# Side-chain changes in a minibinder against HicB

The starting design is an 88-residue helical minibinder set against the pilus assembly protein HicB from Gammaproteobacteria. All structures and shifts in binding here are computed, not measured.

Target: MKDSDRYHKWVEWSDEDQVYVGKCPDLITGIHGGDPVALYSELCAVVEDVIIHFQAEARSLPAAKVRPMREVA

Starting design: SLETFLRNLEEQRRKVEGGKFLLPEGIYYEILRILDEVEDVIRSASSVEDAKRRLRELIREKSDEMYKEFPENQVNYFIMVVLQVMKN

Backbone model:
Amino acid sequence: MKDSDRYHKWVEWSDEDQVYVGKCPDLITGIHGGDPVALYSELCAVVEDVIIHFQAEARSLPAAKVRPMREVA
Amino acid sequence: SLETFLRNLEEQRRKVEGGKFLLPEGIYYEILRILDEVEDVIRSASSVEDAKRRLRELIREKSDEMYKEFPENQVNYFIMVVLQVMKN
Repeated sequence: MKDSDRYHKWVEWSDEDQVYVGKCPDLITGIHGGDPVALYSELCAVVEDVIIHFQAEARSLPAAKVRPMREVA
Repeated sequence: SLETFLRNLEEQRRKVEGGKFLLPEGIYYEILRILDEVEDVIRSASSVEDAKRRLRELIREKSDEMYKEFPENQVNYFIMVVLQVMKN
């Protein structure tokens, strides 16, 4: 399991911006993109890079506080 | 290569200016200012390794200051933007 797997990541449509938004609120704000599949891949790569940076600086990773709206038993 | 870093930097600048990133106004201007400093580091570096070392130091110094003023996920976003410059 990668450390990045601990953080909930998703892509959603933004009616306000008329574009898809990739989010990972525990680590970064969001990124825009026109292709939701490509955007999710980009989001995952960005999150990985941030985590590697924290590890290189010997910083503790932020808590994974954001969860999906539903729980799985 | 340093030429790759400069191309990556221009791409990141265009993304920031073009609204690719969800950035509140305050940190938006700070990121743009720091990208100018990133360019200066790349253009003055003696090697790729020199540039990487100096950019990592820049990231640490700027992020430590920014954590005092901005939410953590906004500062981490700045870190991501600069890290993208050094890819490949």

The binder's helix 4 lies across the target's Leu27–Gly30 loop and the helix running from Val46 to Phe54. Binder residues 19–22 hydrogen-bond along target Thr29–His32, while binder Asp64 and Lys87 form salt bridges with target Arg59 and Asp49, respectively. Each mutant is compared with the parent, the best design so far.

## L22Y, N73L, Y77N, K87F

True or false: this mutant is predicted to outperform the parent.

Result: False, they tie. Binder Tyr22 and Leu73 give up hydrogen bonds to target Gly30 and Pro25, Asn77 bonds to target Thr29, and Phe87 replaces the salt bridge with packing. New contacts from helix 3 may compensate.

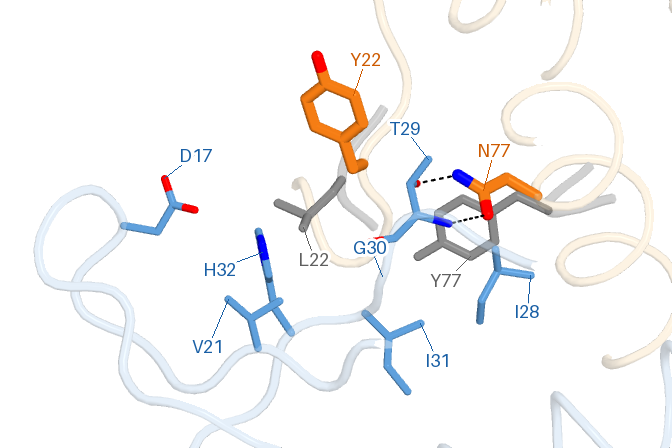
L22Y and Y77N near target Thr29 and Gly30, with old side chains gray, new ones orange and target residues blue. Dashes in these pictures mark polar contacts in a single prediction; the text goes by what most predictions agree on, which may be fewer bonds.

## S63A, N73Q, Q74E, Q84R

Do these changes help or harm predicted binding?

Result: Neither, really. Binder Arg84 forms a salt bridge with target Asp49, but Gln73 loses the bond to target Pro25, Glu74 only grazes target Thr29, and Ala63 makes no lasting contact.

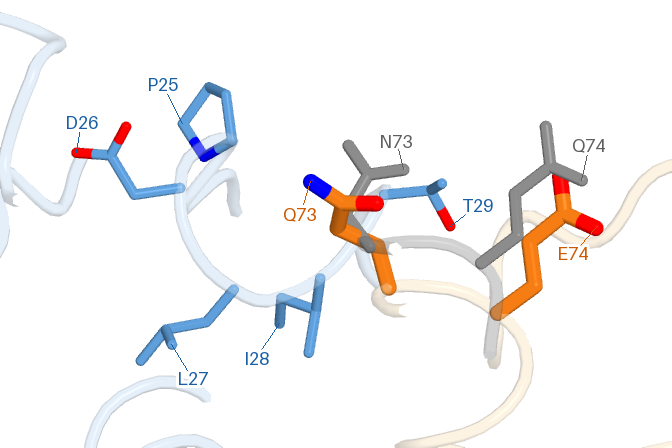
N73Q and Q74E beside target residues Pro25–Thr29.

## K52R

True or false: K52R is expected to weaken binding.

Result: False; it barely shifts. This helix 3 position keeps its charge, and neither side chain engages the target.

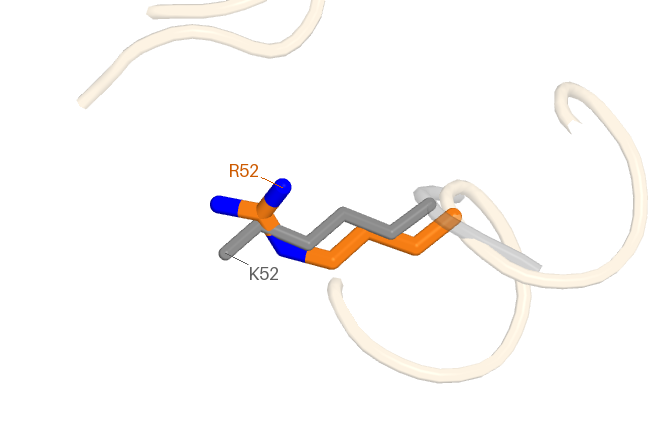
K52R, with no target residue nearby.

## E72P

Does E72P hurt or help modelled binding?

Result: Neither. Binder Glu72 and its replacement only brush the target. Binder Tyr67 loses its hydrogen bond to target Arg59, while Asn76 gains contact with target Val50.

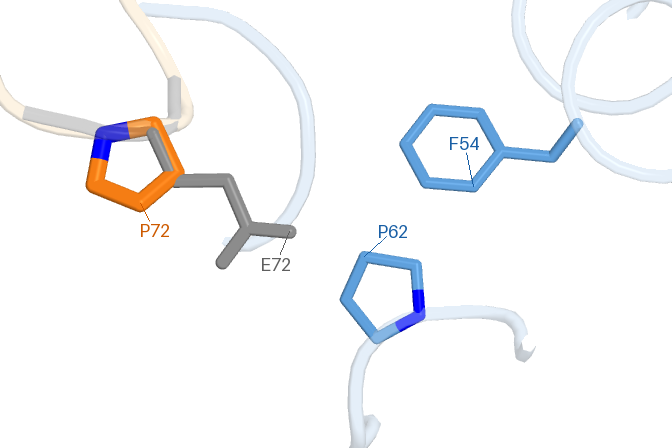
E72P near target Phe54 and Pro62.

## L22I, N73Y, I79H

Is predicted binding preserved in this mutant?

Result: Yes, essentially. Binder residues 20, 22 and 73 lose hydrogen bonds, and His79 hardly reaches target His53. Fresh packing of binder Phe21 against target Asp17, Val19 and His32 may offset this.

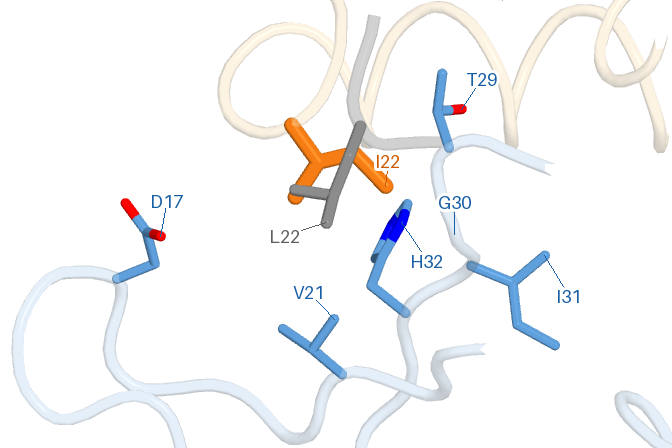
L22I beside target residues Thr29–His32.

## L22I, E72D, N76H

True or false: this mutant should outperform the parent in modelled binding.

Result: False, they come out level. Here binder Ile22 keeps its backbone bonds to target Thr29 and Gly30. His76 retains asparagine's bond to target Leu27, and Asp72 stays clear of the target.

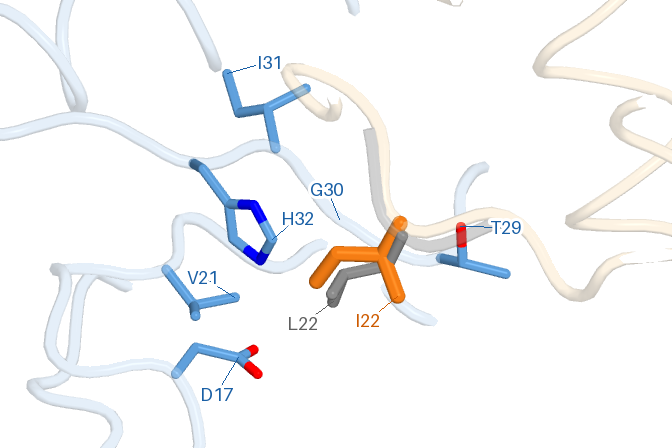
L22I near target Val21, Gly30 and His32.

## F21R, E72F, Y77E, L83P

Do these changes help or harm computed binding?

Result: They harm it, and no reliable bound arrangement emerges. Charges replace the binder rings that covered target Ile31, and proline, a helix breaker, replaces the leucine against target His53. Any of the changes could be responsible.

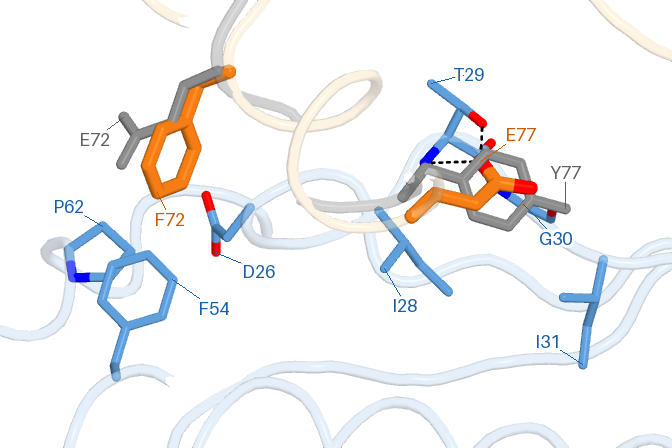
Y77E and E72F near target Ile28–Ile31 and Phe54.

## Y67F, Q74K, Y77W

True or false: this mutant is predicted to bind more weakly.

Result: False; little moves. Binder Phe67 lacks the hydroxyl that bonded to target Arg59, Trp77 only skims the target loop, and Lys74 still rests on target Thr29. The contacts do not explain why the losses cost so little.

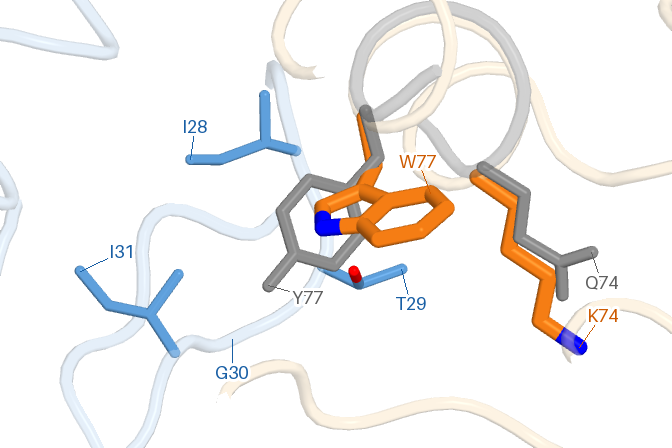
Y77W and Q74K beside target residues Ile28–Ile31.

## L22M, S63K, Y67F, M80L

Are these changes expected to hurt or help binding?

Result: Neither. Binder Met22 keeps its backbone bonds, and Leu80 still covers target Val46. Lys63 pairs with target Glu57 but approaches the like-charged target Arg59, to which Phe67 cannot hydrogen-bond.

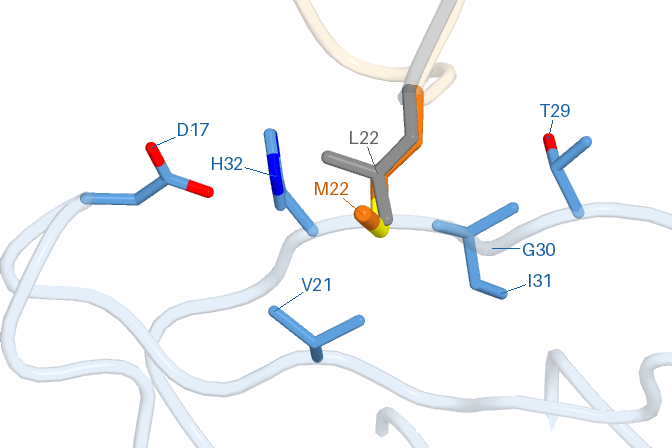
L22M near target Val21 and Thr29–His32.

## E17K, E72A, L83F

Is modelled binding preserved in this mutant?

Result: Preserved and greatly improved, making this the new parent. Binder Phe83 adds target Asp49 to leucine's contact with His53, while Lys17 and Ala72 contribute almost no contact. Binder Phe21 settles onto target Asp17, Val19 and Val21 as Lys20 releases target His32 and Glu42. No single change can be credited from this mutant.

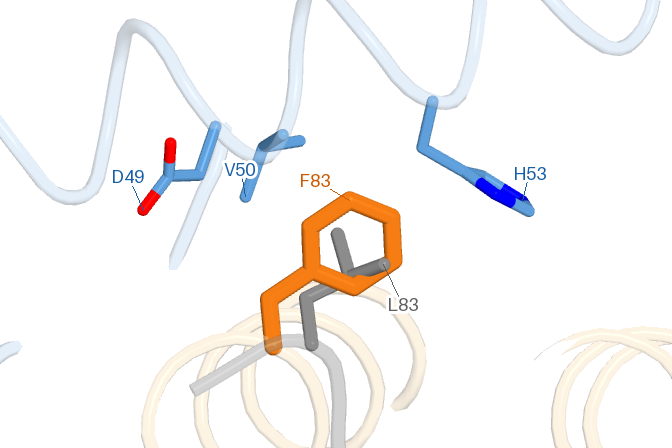
L83F beside target Asp49, Val50 and His53.

## K87P

True or false: K87P is predicted to outperform the parent.

Result: False, it underperforms. Binder residue 87 loses its salt bridge to target Asp49, and Gln84 its hydrogen bond there. The earlier mutant with Phe87 lost both yet tied, so the trouble may be proline's rigidity or its lack of any replacement contact.

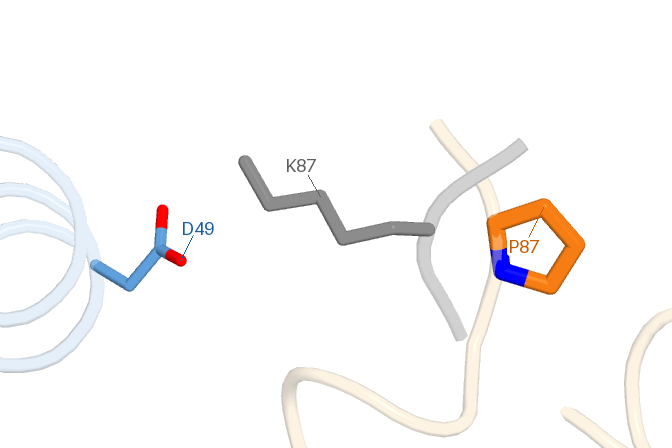
K87P near target Asp49.

## F83L

Does F83L help or harm predicted binding?

Result: It helps greatly and is carried forward. The binder's restored leucine packs against target Val50 and His53 instead of Asp49 and His53, plausibly a better hydrophobic fit. The earlier gain therefore traces to E17K, E72A or both, perhaps because removing negative charge suits an acidic target.

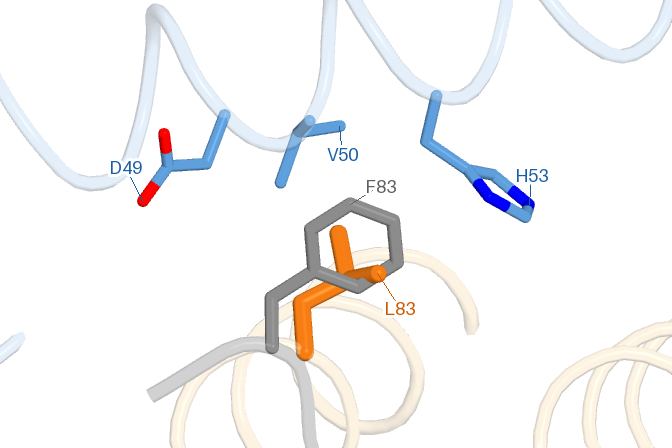
F83L beside target Asp49, Val50 and His53.

## S44G

True or false: S44G weakens computed binding.

Result: False; it stays about the same. Neither serine nor glycine at this helix 2 position contacts the target.

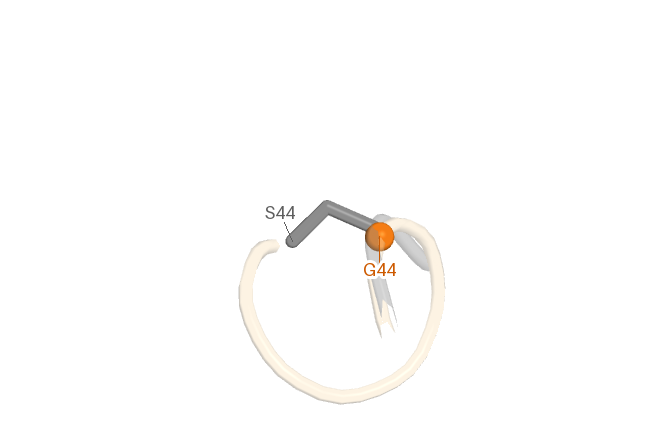
S44G, with no target residue nearby.

## R60Y, N73W, I79Q

Do these changes hurt or help expected binding?

Result: They hurt badly, leaving no dependable model of the complex. In the parent, binder Arg60 pairs with target Glu57, Asn73 bonds to target Pro25 and Thr29, and Ile79 leans on target His53. Lost charge, added bulk and added polarity are all possible causes.

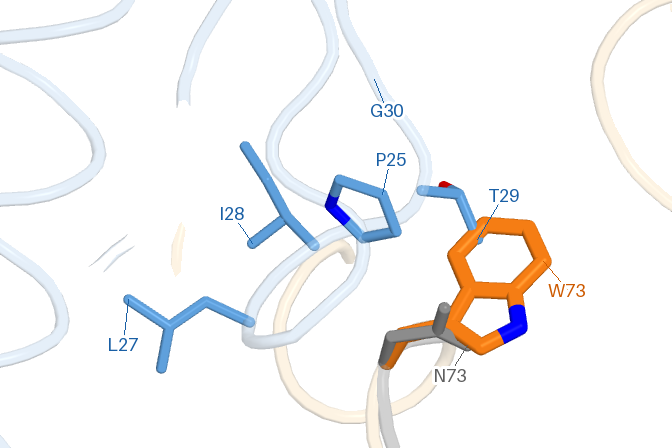
N73W overlaid on the parent's pose, beside target Pro25 and Leu27–Gly30.

## I79Y

Is predicted binding preserved with I79Y?

Result: No, it is reduced. Binder Tyr79 keeps target His53 and adds Phe54 and a hydrogen bond to Glu57. However, binder Asn73 and Tyr77 lose packing on the target loop, and Gln84 releases target Asp49. The large ring may nudge helix 4 out of place.

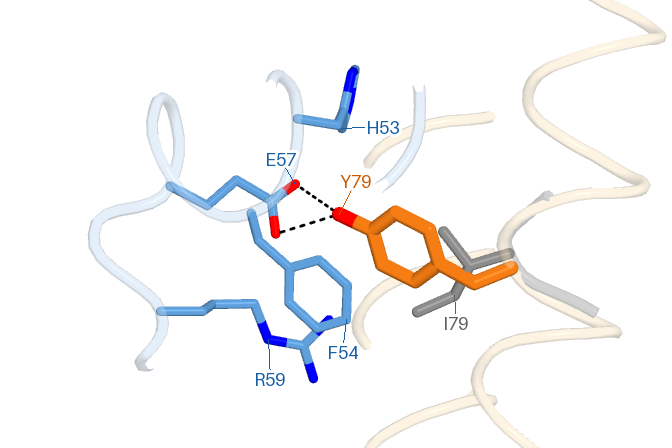
I79Y beside target His53, Phe54 and Glu57.

## F5L, P24E, S44G, E57K

True or false: this mutant is predicted to outperform the parent.

Result: True, and it becomes the new parent. None of these binder positions contacts the target, so the effect is presumably indirect. Binder Leu22 and Tyr77 gain contact with target Thr29, and Ile59 with target His53. S44G alone made no real difference, and the other changes cannot be separated.

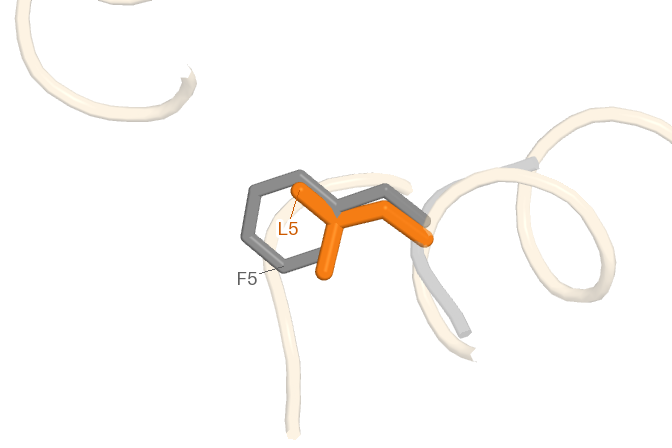
F5L, with no target residue nearby.

## The best design

The best design carries F5L, E17K, P24E, S44G, E57K and E72A. It is predicted to bind far better than the start, with a confidently modelled interface.

Final sequence: SLETLLRNLEEQRRKVKGGKFLLEEGIYYEILRILDEVEDVIRGASSVEDAKRRLRKLIREKSDEMYKEFPANQVNYFIMVVLQVMKN

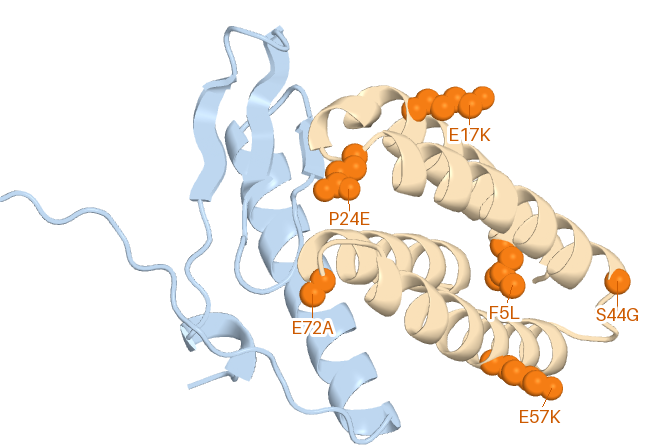
The final complex, with the target pale blue, the binder pale orange and side chains differing from the start as orange spheres.

## What this target wants from a binder

The predictions favor moderately sized hydrophobic side chains against the target's helix: binder Ile79 on His53, Met80 on Val46 and Val50, and Leu83 on Val50 and His53. The target loop takes backbone hydrogen bonds from binder Leu22, Asn73 and Asn76, with Tyr77 packed alongside, though these positions tolerate substitutes in combination. Binder Phe21 covers the target's Val19 and Val21.

Around this core, the favored design matches charges and polar groups: binder Lys15 to target Glu42, Arg60 to Glu57, Asp64 to Arg59, and Gln84 and Lys87 to Asp49.

The predictions argue against tyrosine at binder position 79, phenylalanine at 83 and proline at 87, and against replacing several interface residues at once with very different chemistry. Extra contacts do not guarantee a better prediction, and every retained change lies at the edge of the interface or outside it.